Biochemist: This site on methylated-DNA--[protein]-cysteine S-methyltransferase mixes aliphatic side chains, backbone amides and several aspartates. How does a minibinder cover the greasy parts while compensating polar groups for the water they lose?

The target sequence is: MNEITVRTPFGDLHTDWSDQMLTGIRFGAYTEGTLAGPDGIPDYACHWLGRLIAYFDGDRYALVGWDTVPSGTPFQMQVWEATLAVRYGKTASYGSIAKAVGVGAEGSRAVGVAVNQNPLPLLVPCHRVIGTNGDLTGFGGGLSWKRALLDLEAPQVALSF

The starting binder, our first reference, is: MEVEIKLRKVRMPNGKVYFLFFVLDLETGKLTLYNLASALSEREKEKEEELEKAMLEDMGISKEDVERLFKGEVVKMPFTESMRKYLKV

This is the structural model for those sequences.
């Protein structure tokens, strides 16, 4: 498994690769990985690494086209599918995700657990799932990352008016 | 400290081009990707390449090694103070 770190304006983003597939995105400290060196980076990895760079450069369409949820329990995958539908610059509450996957208000806690277990943040945009009153509550990369990502996606105010 | 560096060019669907600058730290085995230049449209490709080459030279990479990077070769060199400044590390 290869680990490639992406330097972003908000900190380091760690990407994990196996069998030519992106299998994980992690925030925080570097973990040990097996590297073949920079010569062995396949084209499909460079393609998605370039999209991640473009996303942090402010391109709202950079990650469009990712349509695969990671493997997990049936409930996790339902939650991640509903999360995948939350568009750039929009947010959804844990309760609205719970409704979309067919569980009641008591299911919001279970949704929160599944959202935080997402191995592919950004691509499955769990940072866009927030509390009903706007509280950020939790995020695998910490609340500073979650706030930064939401701020990056926030609509810009037109200065000409 | 010594690194291996590699440059990859990728084209986004909207026509923007990014130059991906990979740096392998040979002591730790950590491979880091830096965004080296602003994306340009396909029509500005040659202008962007000249700016990118100048930037790499300003980092202390020899003209010979810059040409090797643009041919897709891996270059091994010290991680210079100039590179650290440009990459803000």
């Amino acid at each position: 498994m290869n680990e490639i770190t992406v330097r972003t304006p908000f900190g380091d983003l760690h990407t994990d690769w196996s069998d030519q597939m992106l299998t994980g995105i992690r925030f925080g400290a570097y973990t040990e990985g097996t590297l073949a060196g920079p010569d062995g980076i396949p084209d499909y990895a460079c393609h998605w690494l370039g999209r991640l760079i473009a996303y942090f450069d402010g391109d709202r369409y950079a990650l469009v086209g990712w349509d695969t949820v990671p493997s997990g329990t049936p409930f996790q995958m339902q939650v991640w599918e509903a999360t995948l539908a939350v568009r750039y610059g929009k947010t959804a509450s844990y309760g609205s995700i719970a409704k979309a996957v067919g569980v009641g208000a008591e299911g919001s806690r279970a949704v929160g657990v599944a959202v935080n277990q997402n191995p592919l943040p950004l691509l499955v945009p769990c940072h866009r799932v927030i509390g009903t009153n706007g509280d950020l509550t939790g995020f695998g990369g910490g609340l500073s990352w979650k706030r930064a990502l939401l701020d990056l996606e926030a609509p810009q105010v037109a200065l000409s008016f | 400290m010594e690194v291996e560096i590699k440059l990859r060019k990728v084209r986004m669907p909207n026509g923007k081009v990014y130059f991906l600058f990979f740096v392998l730290d040979l002591e730790t085995g950590k491979l880091t990707l830096y965004n080296l230049a602003s994306a340009l449209s396909e029509r500005e490709k040659e202008k962007e390449e000249e700016l990118e080459k100048a930037m790499l030279e300003d980092m202390g990479i020899s003209k010979e090694d810059v040409e090797r990077l643009f041919k897709g070769e891996v270059v091994k060199m010290p991680f210079t103070e100039s590179m650290r400044k440009y990459l803000k590390v």

Structural biologist: We can compare each mutant binder with the reference, the best design up to that point. All the structures and changes in binding are computed, and none has been checked by measurement.

Biochemist: Take Tyr18Lys, in the binder's second strand. The tyrosine rests on target Ile53 and Ala54 and hydrogen-bonds to Asp57.

Structural biologist: It is predicted to be tolerated, without displacing the reference. Lysine keeps target Ala54 and forms a salt bridge with Asp57, which also gains a hydrogen bond from binder Asn35. These may offset the lost packing on Ile53.

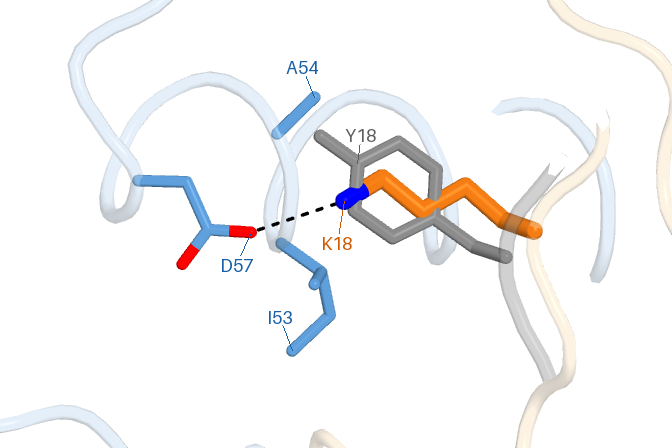
Tyr18Lys beside target Ile53, Ala54 and Asp57, with the old side chain gray, the new one orange and target residues blue. The close-ups each come from a single predicted structure, whose polar contacts are dashed; the text follows the consensus of the predictions, so the two can differ.

Biochemist: What about Tyr18Leu with Met12Asn? The first-strand methionine lies against target Gly50 and Arg51.

Structural biologist: Predicted binding is about the same, so the reference stays. Asn12 hydrogen-bonds to the backbone of target Gly50, Leu18 covers target Gly50 and Ile53, and binder Asn35 again reaches target Asp57. This stretch of helix seems to accept several arrangements.

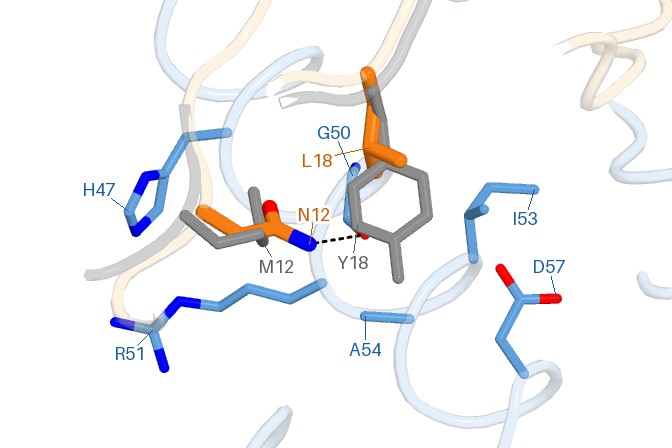
Tyr18Leu and Met12Asn near target Gly50, Arg51, Ile53, Ala54 and Asp57.

Biochemist: And Val74Trp? This loop valine touches target Pro38 and Asp39.

Structural biologist: That mutant is predicted to bind more weakly. Tryptophan reaches target Ile41, but binder Glu4 and Lys6 leave target Pro38, and Lys6 loses its salt bridge to target Asp39. The bulky indole probably crowds this loop.

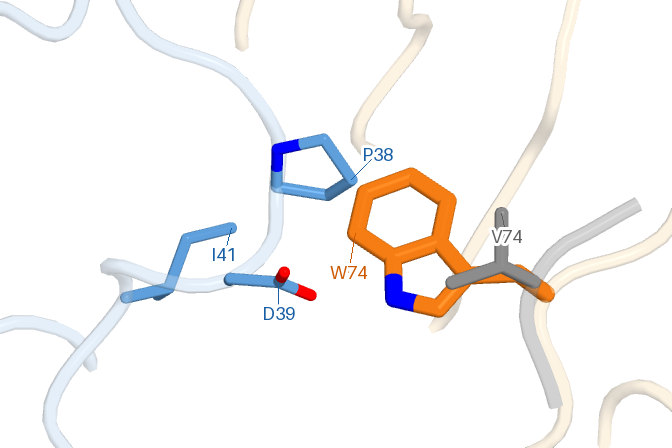
Val74Trp with target Pro38, Asp39 and Ile41.

Biochemist: Consider Lys6Trp, Leu20Gln and Leu31Met, one in each of three strands. Lys6 contacts target Pro38 and Asp39, and Leu20 target Cys46 and Gly50. Leu31 sits among target Ile4, Pro38 and Ile41, pairing its backbone with Thr5.

Structural biologist: Together they are predicted to destabilize the complex severely, and no reliable pose emerges. Losing a salt bridge or putting an amide against a nonpolar surface could contribute, but the effects cannot be separated.

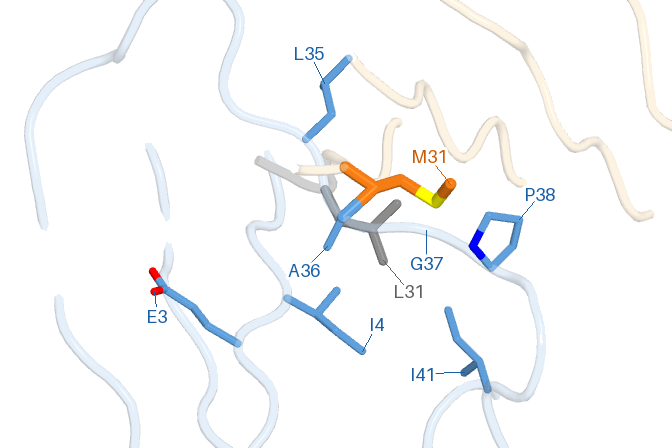
Leu31Met amid target Ile4, Leu35, Pro38 and Ile41.

Biochemist: What of Ser41Asn, in a binder loop with no lasting target contact?

Structural biologist: It is superior by the score and becomes the reference. Asparagine finds no steady partner on the target either, so the contacts do not explain the gain.

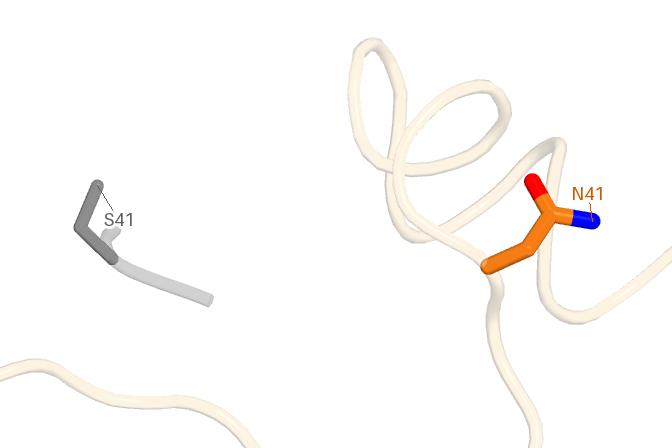
Ser41Asn, with the old binder overlaid on the new pose and no target residue close enough to draw.

Biochemist: Keeping Asn41, suppose we add Ala37Gly and Ser38Lys. Neither original third-strand residue consistently touches the target.

Structural biologist: The pair is predicted to stabilize the complex, and both carry forward. Lys38 lies against target Asp57 and forms a salt bridge, which binder Lys16 gives up. Binder Pro13 gains target Arg51, while binder Leu20 loses target Cys46. Lys38 may be better placed to meet the carboxylate, although the glycine could also matter.

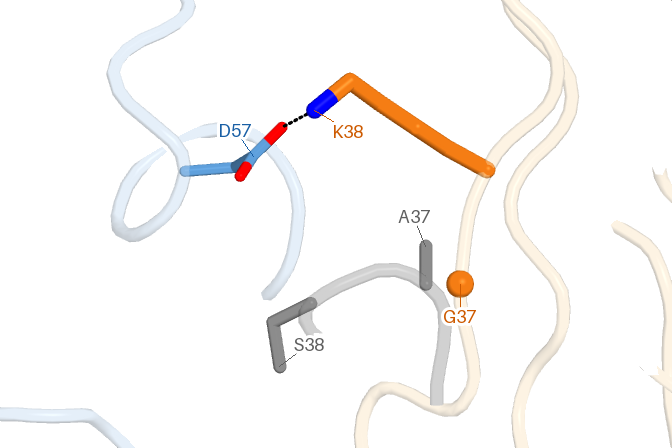
Ser38Lys and Ala37Gly near target Asp57, with the old binder overlaid on the new pose.

Biochemist: How about Pro13Asp, Leu24Lys and Arg43Glu? The loop proline touches target Arg51, and the second-strand leucine target Leu35 and Pro38. The arginine, in the first helix, has no regular target partner.

Structural biologist: This mutant is predicted to bind more tightly and is the new reference. Lys24 hydrogen-bonds to the backbone of target Pro38, Asp13 only grazes target Arg51, and Glu43 stays unengaged. Binder Glu4 and Lys6 leave target Pro38, and Lys6 trades target Asp39 for a salt bridge with Asp43, plus packing and a backbone hydrogen bond at Ile41. Lysine's ammonium group plausibly suits this loop's carbonyls, but no single substitution can take the credit.

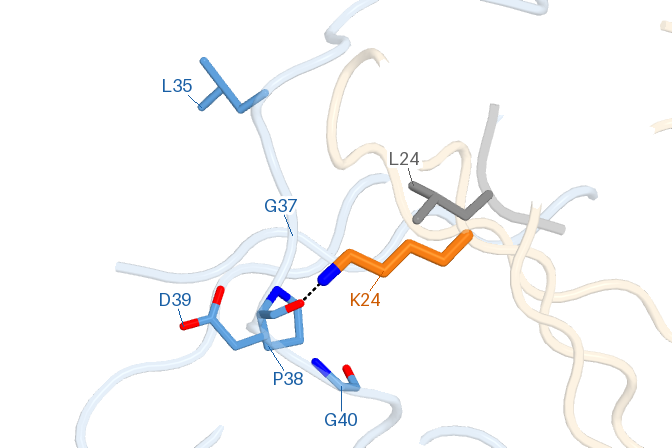
Leu24Lys beside target Leu35, Gly37, Pro38, Asp39 and Gly40.

Biochemist: Now Ile5Leu, Phe22Asp and Leu33Met, all in strands. Ile5 brushes target Ile41, and Phe22 covers target Ile41, Cys46 and Leu49. Leu33 meets target Val6, Leu49 and Ile53, pairing its backbone with Thr5 and Arg7.

Structural biologist: By the model, it is far less likely to bind, and its placement is uncertain. I suspect the cost of burying aspartate in a hydrophobic patch, though the other substitutions may contribute.

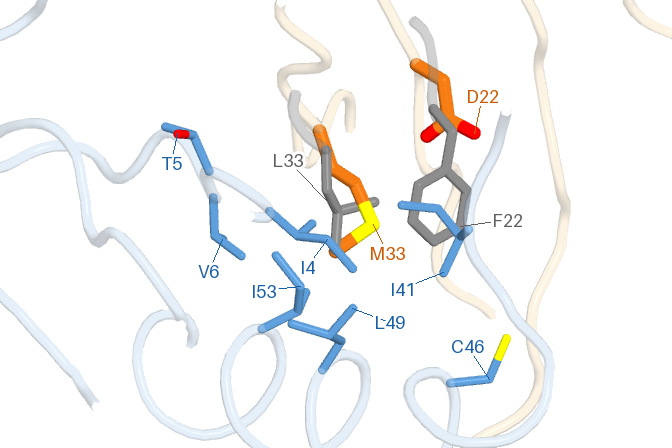
Leu33Met and Phe22Asp with target Val6, Ile41, Cys46, Leu49 and Ile53.

Biochemist: And Glu4Arg, Met12Asn and Leu20Met? First-strand Glu4 skims target Ile41, Met12 now covers target Gly50, Arg51 and Ala54, and Leu20 touches target Leu49 and Gly50.

Structural biologist: The combination is predicted to be very damaging. Arg4 hardly reaches target Asp39, Asn12 bonds to the backbone of target Gly50, and Met20 moves to target Cys46 and Ile53. Binder Lys6 loses its hydrogen bond and salt bridge, and binder Val10 leaves target Cys46. Met12Asn appears tolerable alongside Tyr18Leu, so the other substitutions or the changed context may be responsible.

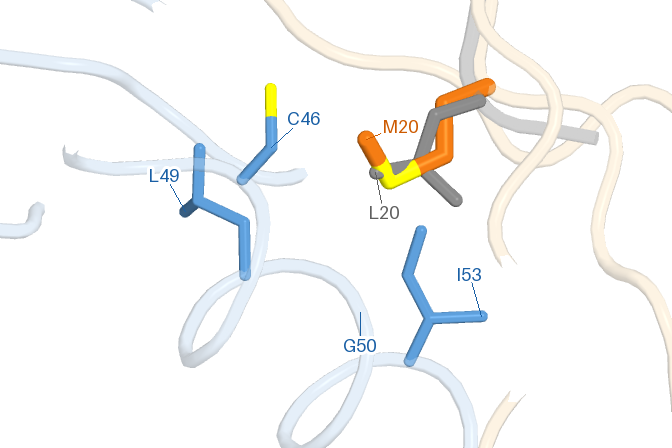
Leu20Met against target Cys46, Leu49, Gly50 and Ile53.

Biochemist: What happens with Tyr18Pro and Leu31Tyr? Tyr18 contacts target Ile53, Ala54 and Asp57. Leu31 nestles among target Ile4, Pro38, Ile41 and Pro42, still paired with Thr5.

Structural biologist: The mutant is far inferior by the score. The binder shifts, leaving Pro18 on target Gly50 and Tyr31 on target Gly37 and Pro38, without the Thr5 pairing. Binder Lys6 loses its polar links and Met12 leaves target Gly50, although binder Lys16 and Leu20 gain target Asp59 and Cys46, respectively. Proline, lacking an amide hydrogen, may disrupt the strand, and tyrosine may be too large for leucine's niche.

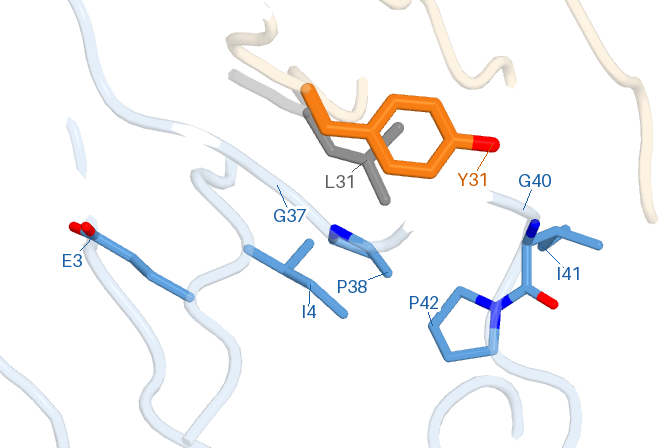
Leu31Tyr among target Ile4, Gly37, Pro38, Ile41 and Pro42.

Biochemist: What about Glu44Leu? This first-helix glutamate makes no persistent target contact.

Structural biologist: Weaker binding is predicted. Leucine does not engage the target either, yet binder Lys6 loses its hydrogen bond to target Ile41. The effect is presumably indirect.

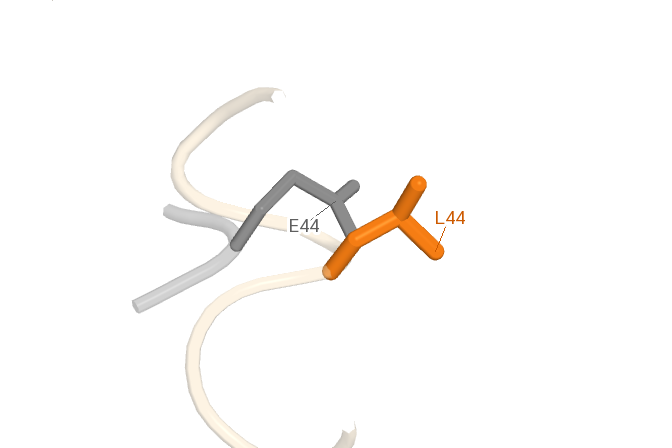
Glu44Leu, with no target residue near enough to show.

Biochemist: Take Asn14Ser, Ser82Ala and Lys88Gly. In the loops, Asn14 hydrogen-bonds to target Asp59 and Lys88 grazes target Arg7. Ser82, in the third helix, has no steady target partner.

Structural biologist: They are predicted to be tolerated, and the reference stands. Ser14 only brushes target Asp59, while the other positions remain as peripheral as before. That hydrogen bond may be worth little.

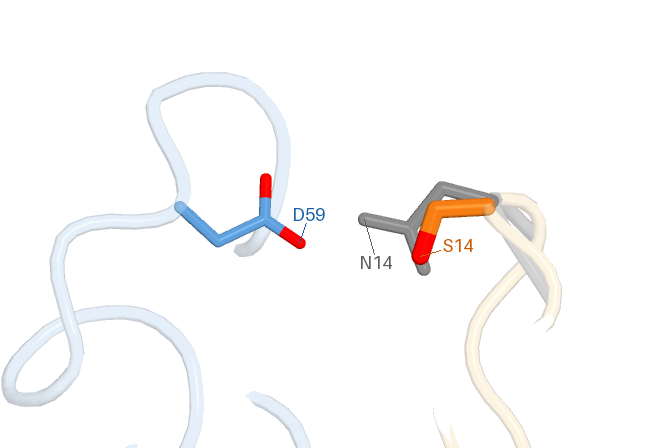
Asn14Ser beside target Asp59.

Biochemist: And Lys88Gly with Asp58Glu, at a first-helix position outside the interface?

Structural biologist: The mutant is about level by the score and is not kept. Glu58 stays unengaged, Gly88 skims target Arg7, and binder Leu20 slides from target Leu49 to Ile53, perhaps an even hydrophobic trade.

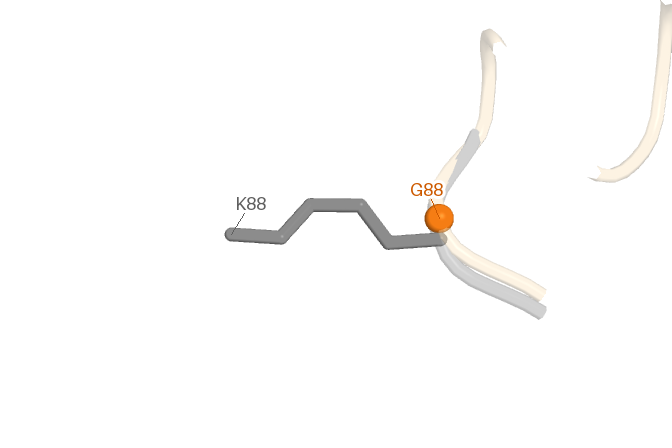
Lys88Gly, with no target residue within drawing range.

Biochemist: What does Asn14Ser do alone, given asparagine's bond to target Asp59?

Structural biologist: Predicted binding hardly changes, so the reference keeps Asn14. Serine again scarcely reaches Asp59, which suggests that water can replace the bond at little cost.

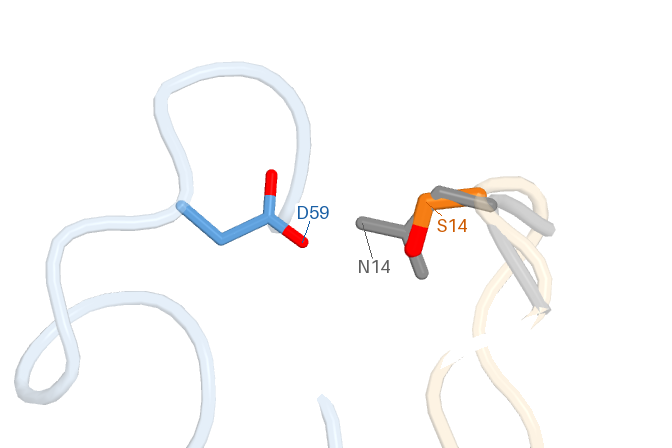
Asn14Ser and target Asp59.

Biochemist: How about Asp58Glu with Val17Ile, in the second strand? Neither original residue holds a target contact.

Structural biologist: The pair is predicted to be neutral and is not carried forward. Both substitutions are conservative and gain no target partner, which probably explains it.

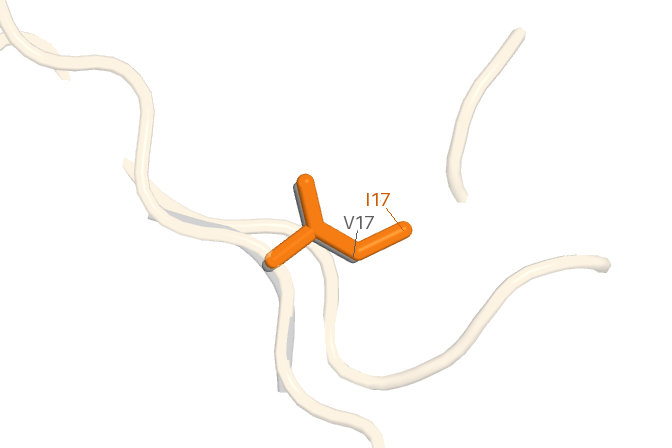
Val17Ile, with no target residue close enough to appear.

Biochemist: And Phe22Lys? The ring lies on target Ile41, Cys46 and Leu49.

Structural biologist: This is predicted to destabilize the complex greatly, leaving no dependable pose. Here position 22 is changed alone. Together with the mutant containing Phe22Asp, it suggests that this patch needs nonpolar cover and rejects either charge.

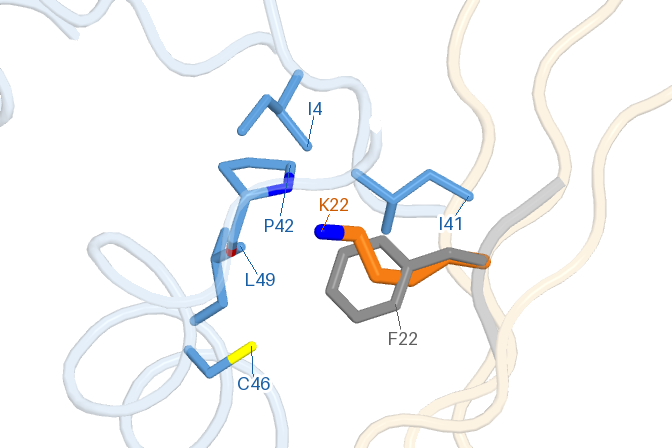
Phe22Lys overlaid on the earlier design's pose, with target Ile4, Ile41, Pro42, Cys46 and Leu49.

Biochemist: Which design is best overall?

Structural biologist: The one carrying Pro13Asp, Leu24Lys, Ala37Gly, Ser38Lys, Ser41Asn and Arg43Glu. It is predicted to bind far more tightly than the start, with a confidently modelled interface.

Its sequence is: MEVEIKLRKVRMDNGKVYFLFFVKDLETGKLTLYNLGKALNEEEKEKEEELEKAMLEDMGISKEDVERLFKGEVVKMPFTESMRKYLKV

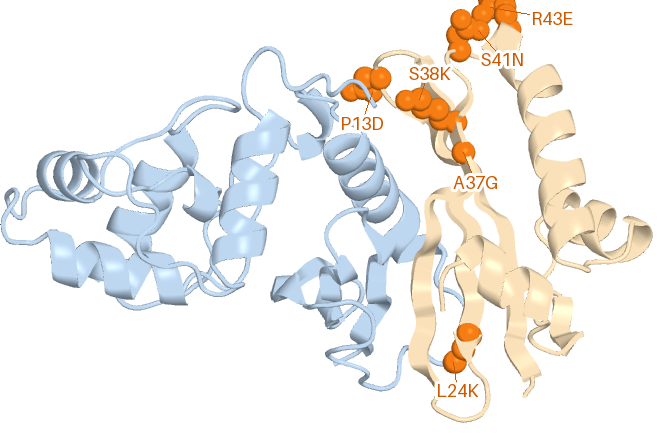
The final complex, with the target pale blue, the binder pale orange and side chains that differ from the start as orange spheres.

Biochemist: So what does this target want from a binder?

Structural biologist: The predictions favor a paired strand beside a hydrophobic core. Binder Leu31 and Leu33 bond to the target backbone at Thr5 and Arg7. Their side chains, with binder Phe22 and Leu20, cover target Ile4, Val6, Ile41, Cys46, Leu49 and Ile53.

Around that core, they favor positive side chains: binder Lys6 and Arg8 at target Asp43, binder Lys38 at target Asp57, and binder Lys24 at the backbone of target Pro38. Binder position 14 accepts serine, and position 18 accepts lysine or, alongside Asn12, leucine.

They argue against charge at binder position 22, tryptophan at 74 and leucine at 44. Less certainly, because the substitutions come in groups, they also discourage proline at 18 and replacing the leucines at 20, 31 and 33.